Q: The target is a minor capsid protein from Bacillaceae: MDFLDRVIDAMEADLTLFDIVRIGNLDPDNSIAIRQFPTSPGTRFFDNSRDDTFGIQVLVKHANGTTARNTIQSITDYLESLTGVTSDDGSFLLVNIECSTLPNWVEETDRNQQIYTALFEATIYREAT

The starting minibinder is: DEIYDFFEEWIGDGGEEDYILLKEFIRMHAARGTDPAELRAFAQRMLARLDENGELSEYQKKMREFLQAFLAS

Here is the predicted structure of the unmutated complex.
Amino acid sequence: MDFLDRVIDAMEADLTLFDIVRIGNLDPDNSIAIRQFPTSPGTRFFDNSRDDTFGIQVLVKHANGTTARNTIQSITDYLESLTGVTSDDGSFLLVNIECSTLPNWVEETDRNQQIYTALFEATIYREAT
Amino acid sequence: DEIYDFFEEWIGDGGEEDYILLKEFIRMHAARGTDPAELRAFAQRMLARLDENGELSEYQKKMREFLQAFLAS
Repeated sequence: MDFLDRVIDAMEADLTLFDIVRIGNLDPDNSIAIRQFPTSPGTRFFDNSRDDTFGIQVLVKHANGTTARNTIQSITDYLESLTGVTSDDGSFLLVNIECSTLPNWVEETDRNQQIYTALFEATIYREAT
Repeated sequence: DEIYDFFEEWIGDGGEEDYILLKEFIRMHAARGTDPAELRAFAQRMLARLDENGELSEYQKKMREFLQAFLAS
């Protein structure tokens, strides 16, 4: 399932970001990362039901703290407005994304970069088979 | 328990991003009023997974400290 790639495509098309959005880990330099995670400690990460939920973690690292904060806030506002993202093969449709943890400062790196994070909960609809 | 397998693999080689995610995940669920027993069971499983590793990385030690503090609260 290529959901996260389609969300990244939408973000990069509609936002002006200081870097590409990478899946997984932050780069040692200024960077933006996005990852999936389970939404509940007792819930399956993937489900064959019609509606699935899962988490999205966003991380922004930048030497300029205002840039880091503004970037993660812009991403947050954008993701909360995002609807209608579909897979290339029509296997899923994004219903919505809700912010579950508002943008917050995490720490300063050894390179004096500021890290901000936010968490989201995405709901997708999948065609029953 | 596919979700726990994901977290166990993830936490086993986890770095800074994984530590940040673990903290935010638990804080989010605590704030939402997720069933306390379910959240504590998750934290206990992650702590047990860390204890199986032998030597822990810097961020795995931080994860363990966080989980221990959460379970003590």

A: All structures and effects described here come from computation, not from experiment.

Q: Trial 1 makes I3V and W10E. Binder Ile3 touches target Pro38 and Arg44, and Trp10 lies against target Arg35. What happens?

A: Predicted affinity rises, and this becomes the working design. Val3 keeps only the Pro38 contact, while Glu10 forms a salt bridge with Arg35. That charge pairing may explain the gain, though the mutations are not separated.

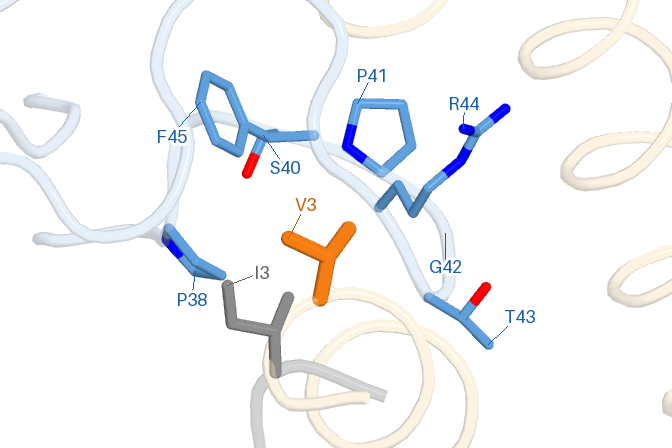
I3V near target Pro38 and Arg44, with the old side chain gray, the new one orange and target residues blue. Each close-up shows one of several predicted models, with close polar atoms joined by dashes; some don't hold up in repeat predictions, and the text doesn't count them.

Q: Trial 2 combines V3E, Y4R, M28I and L39I. Binder Val3 meets target Pro38, Met28 meets target Ser100, and the other two make no steady contact.

A: This variant is less likely to bind, by the model, and is dropped. It has no reliable placement on the target, so contacts cannot explain the loss.

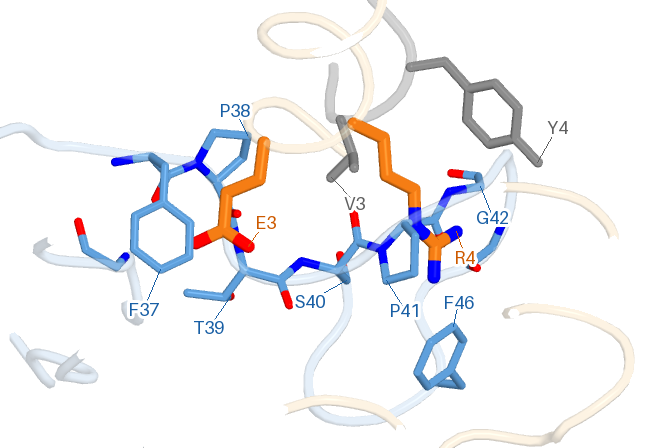
V3E and Y4R, laid onto the earlier pose, near target Pro38 and Arg44.

Q: Trial 3 is D18G, at an aspartate that forms a salt bridge with target Arg35. How does it fare?

A: It is predicted to improve binding and is kept. Gly18 only grazes Arg35, and the binder shifts position. With binder Glu10 already pairing with that arginine, losing the second acid may let the helix settle better.

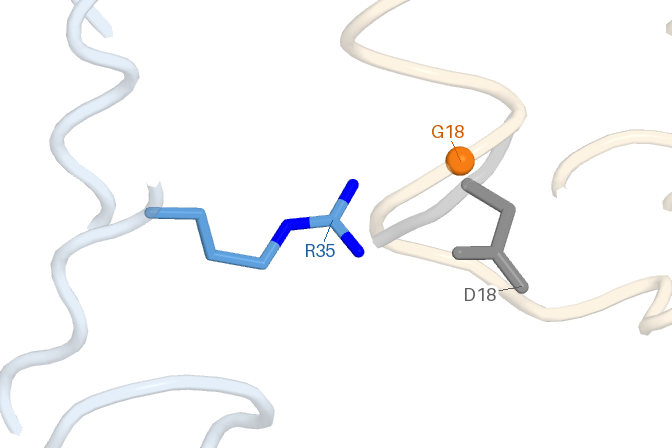
D18G beside target Arg35.

Q: Trial 4 brings E2R, E16R, E24G and F25Y. On the target, Pro38 touches binder Glu2, Glu107 lies near Glu16, Thr117 and Leu119 touch Glu24, and Phe37 touches Phe25.

A: Together they are predicted to boost binding, and all carry forward. Arg16 pairs with target Glu107 and contacts Ile115, although target Lys61 is close. Tyr25 reaches target Phe37, Thr39, Ser40 and Pro41, while Arg2 and Gly24 make little contact. Binder Lys62 loses its bridge to Glu107. Replacing repulsion with attraction between position 16 and Glu107 plausibly helps, but no mutation is isolated.

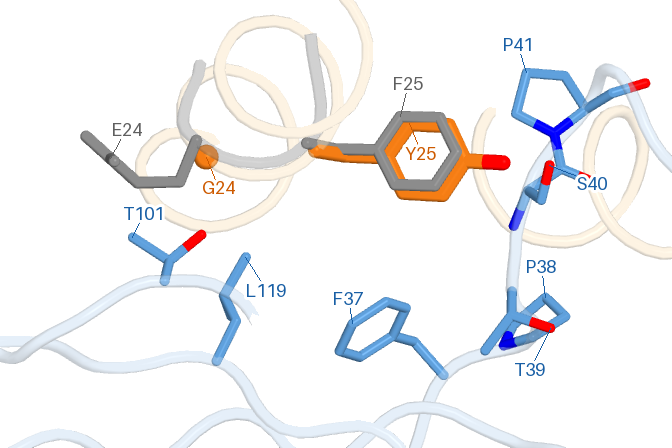
F25Y and E24G near target Phe37, Pro41 and Leu119.

Q: What about trial 5, R49A, at a third-helix arginine with no lasting target contact?

A: Predicted affinity is essentially unchanged, and the working design keeps Arg49. Alanine makes no steady contact either.

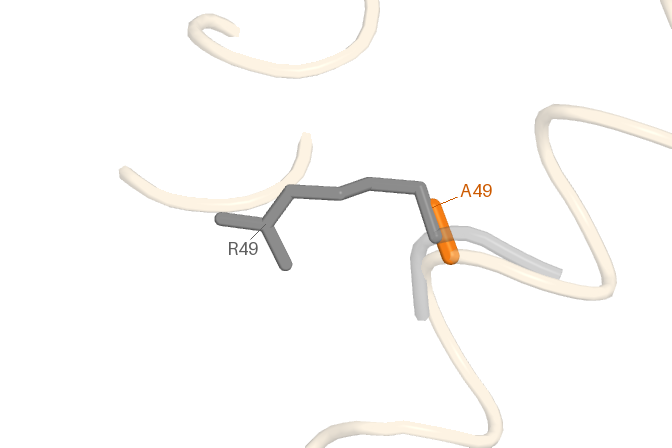
R49A, with no target residue close enough to draw.

Q: Trial 6 tries R2H, E10K and E17R. Binder Arg2 grazes target Pro38, and Glu10 pairs with Arg35. Binder Glu17 nestles among target Asn25, Arg35 and Leu59, hydrogen bonding to Leu26's backbone and, through its own backbone, to Arg35 and Gln57.

A: Predicted affinity falls sharply, and the set is discarded. No dependable bound arrangement emerges. Putting two positive charges beside Arg35 is a likely cause.

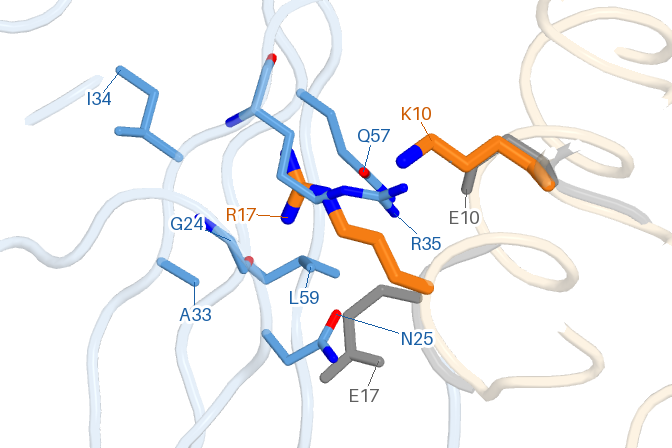
E17R and E10K, laid onto the earlier pose, near target Asn25, Arg35 and Gln57.

Q: Trial 7 is F6E alone. Binder Phe6 rests against target Phe37 and Pro38.

A: This is predicted to impair binding severely, so Phe6 stays. The model cannot place the variant with confidence. A charged carboxylate is probably a poor substitute for an aromatic ring on this nonpolar patch.

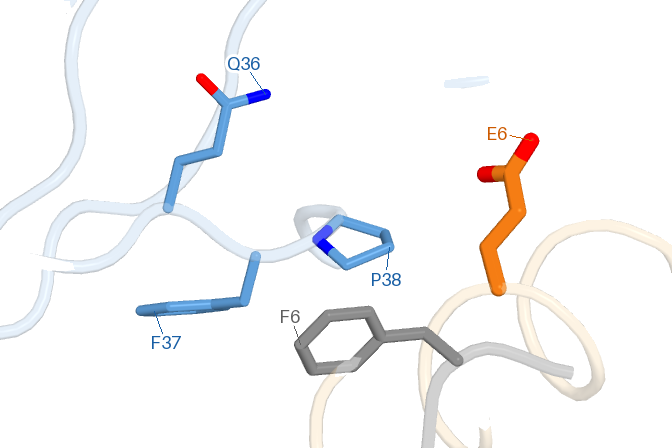
F6E near target Gln36, Phe37 and Pro38.

Q: Trial 8 makes R2L, L21N, K23Y and H29V. Binder Arg2 skims target Pro38, Leu21 contacts target Phe37 and Gln57, His29 contacts target Ser40, and Lys23 has no steady partner.

A: By the model, the variant is far less likely to bind, and it is set aside. Its position is uncertain. Polar asparagine may spoil the packing against Phe37, though the other mutations could contribute.

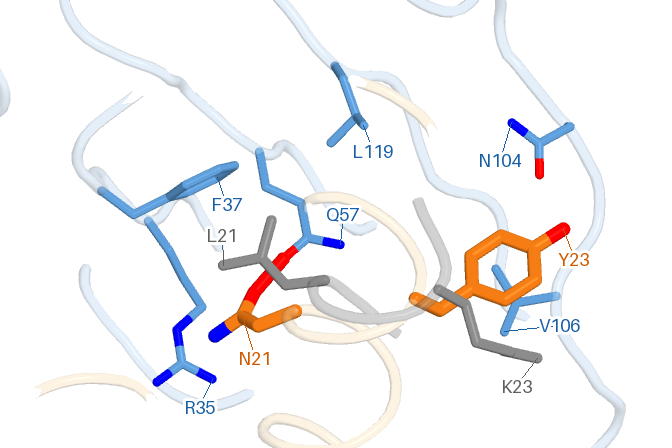
L21N and K23Y near target Phe37, Gln57 and Val106.

Q: And trial 9, with R2K, E10R and I20L? Binder Arg2 and Glu10 sit as before, and Ile20 fits against target Leu59, Val106 and Thr117.

A: These are predicted to diminish binding greatly and are not kept. No trustworthy complex results. Arg10 would presumably repel Arg35, and leucine may fit the hydrophobic strand surface differently.

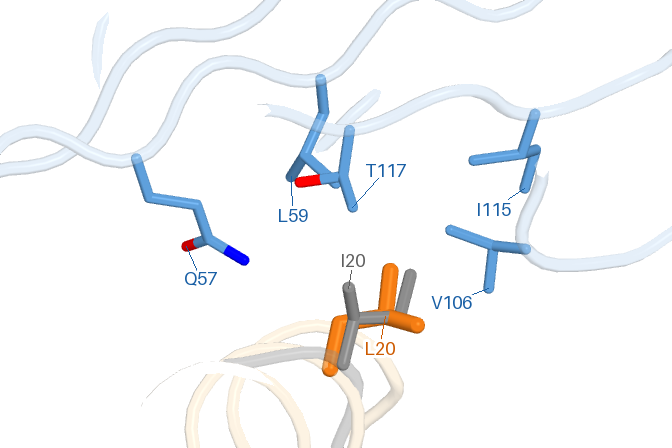
I20L, laid onto the earlier pose, near target Leu59, Val106 and Thr117.

Q: Trial 10 has F6Y, E10P, E17Q and M28S. Binder Phe6 covers target Phe37 and Pro38, both glutamates meet target Arg35, and Met28 touches target Ser100.

A: Predicted affinity drops steeply, so the working design stands. There is no clear placement to inspect, but removing two acids near Arg35 and putting proline in a helix could both hurt.

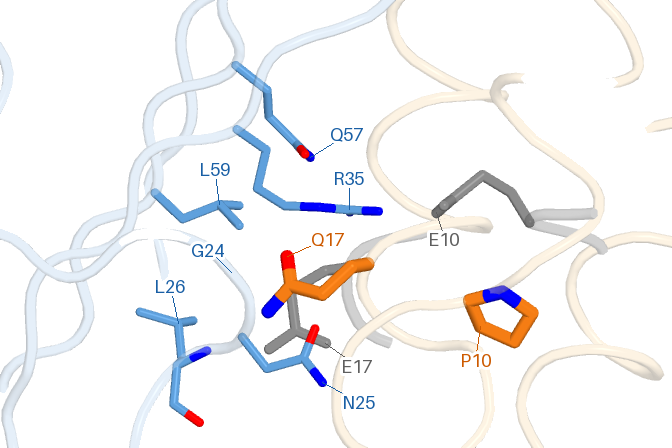
E17Q and E10P, laid onto the earlier pose, near target Leu26, Arg35 and Gln57.

Q: Trial 11 introduces E9Q, G12A and K61Q, at binder positions without steady target contacts. What follows?

A: The design is more likely to bind, by the model, and all three are adopted. The new residues also lack steady contacts, so the interface offers no explanation. Alanine might stabilize the first helix better than glycine.

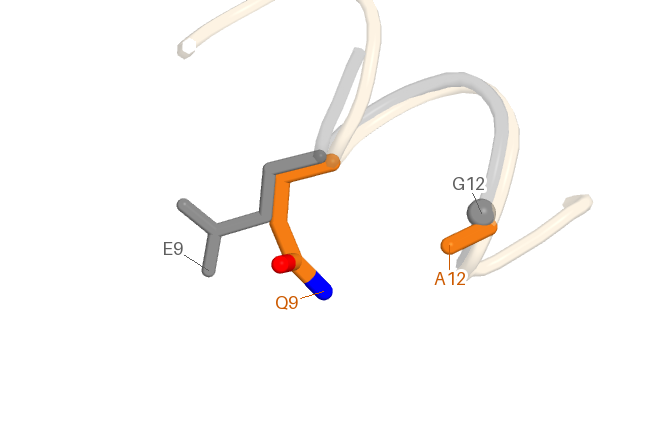
E9Q and G12A, with no target residue within drawing range.

Q: Trial 12 is Y4R, Y19R and A31E. Binder Tyr19 brushes target Glu107, while Tyr4 and Ala31 have no regular partner.

A: The combination is predicted to impair binding and is left behind. Arg19 gains a salt bridge with Glu107, but binder Tyr59 loses its hydrogen bond to that residue. The new pairing may simply displace a useful one.

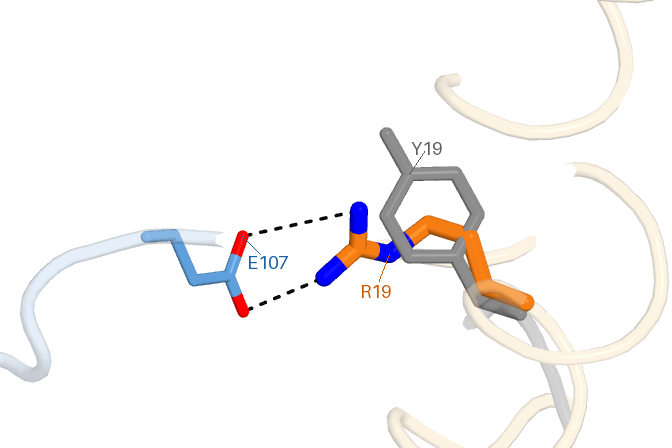
Y19R beside target Glu107.

Q: Trial 13 makes only E8A. Binder Glu8 has no persistent contact with the target.

A: Predicted affinity falls, and Glu8 is retained. Ala8 has no such contact either, which leaves the loss unexplained.

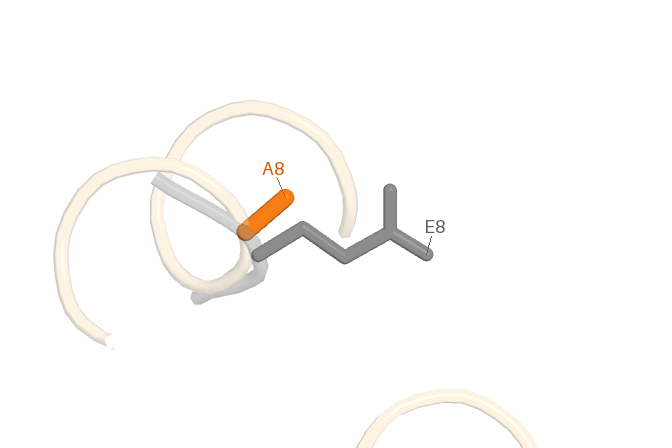
E8A, with no target residue near enough to show.

Q: Trial 14 pairs E8A with R64K. Like Glu8, binder Arg64 has no steady target partner.

A: The pair is predicted to diminish binding and is rejected. Neither new residue engages the target, and E8A alone could account for the result.

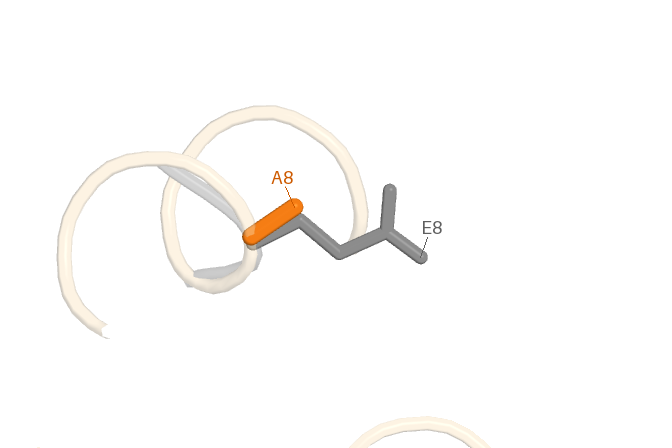
E8A in the paired variant, with no target residue close enough to draw.

Q: Trial 15 combines F6N, E10N and Y25W. Binder Phe6 and Tyr25 both contact target Phe37, and Glu10 bridges to Arg35.

A: Binding becomes much less likely, by the model, and none is kept. The variant finds no convincing position. Losing the Phe6 ring and the Glu10 charge may be enough, so tryptophan's effect is unknown.

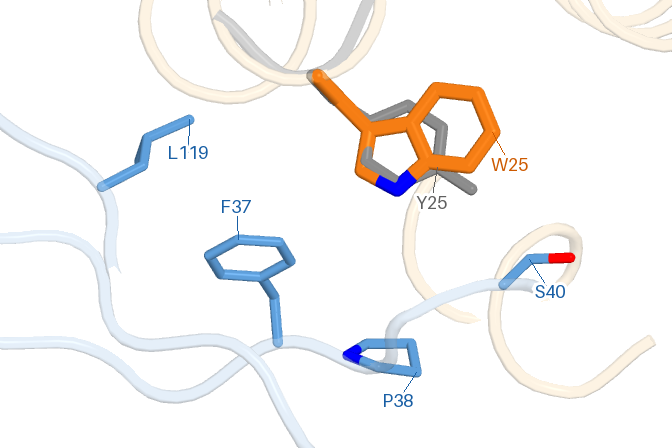
Y25W, laid onto the earlier pose, near target Phe37, Ser40 and Leu119.

Q: Trial 16 is E10S, changing only that partner of target Arg35. How does it compare?

A: It is predicted to impair binding, and Glu10 remains. Ser10 scarcely reaches Arg35, which suggests that the salt bridge itself matters.

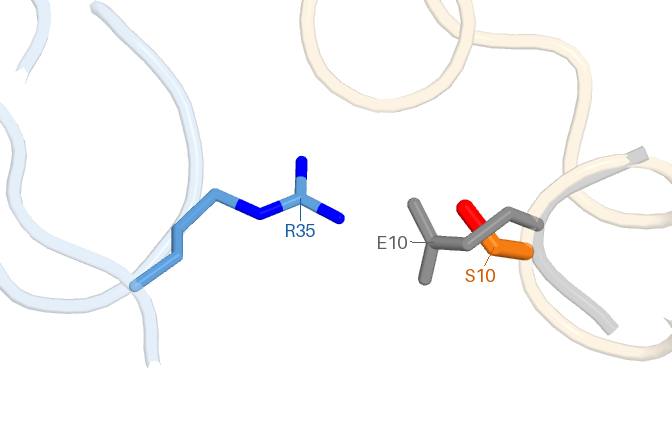
E10S beside target Arg35.

Q: Which design is best overall?

A: The working design from trial 11, with predicted affinity far above the start. It carries E2R, I3V, E9Q, W10E, G12A, E16R, D18G, E24G, F25Y and K61Q: DRVYDFFEQEIADGGREGYILLKGYIRMHAARGTDPAELRAFAQRMLARLDENGELSEYQQKMREFLQAFLAS

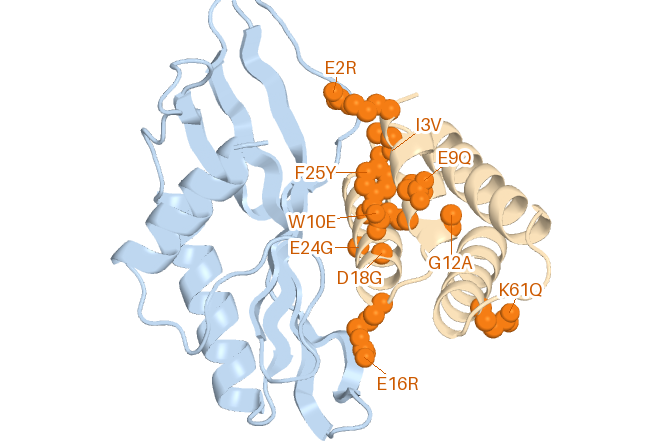
The final complex, with the target pale blue, the binder pale orange and side chains that differ from the start as orange spheres.

Q: What does this target want from a binder?

A: The predictions favor nonpolar cover for target Phe37 and Pro38, supplied by binder Phe6 along with Val3, Leu21 and Tyr25, and an acid at position 10 facing target Arg35. Single mutations support Phe6 and Glu10, and favor glycine over aspartate at position 18.

Other preferences rest on contacts and combined mutations: binder Glu17 hydrogen bonding near target Leu26, hydrophobic Ile20 against target Leu59 and Val106, and Arg16 and Tyr59 engaging target Glu107. Binder Met28 on target Ser100 and Arg32 paired with target Glu121 complete the modelled interface.

The predictions argue against charge at position 6 and, less directly, against positive residues near Arg35 or a polar residue at position 21. They also caution against assuming that an extra salt bridge helps, or that a residue without contacts, such as binder Glu8, is free to change.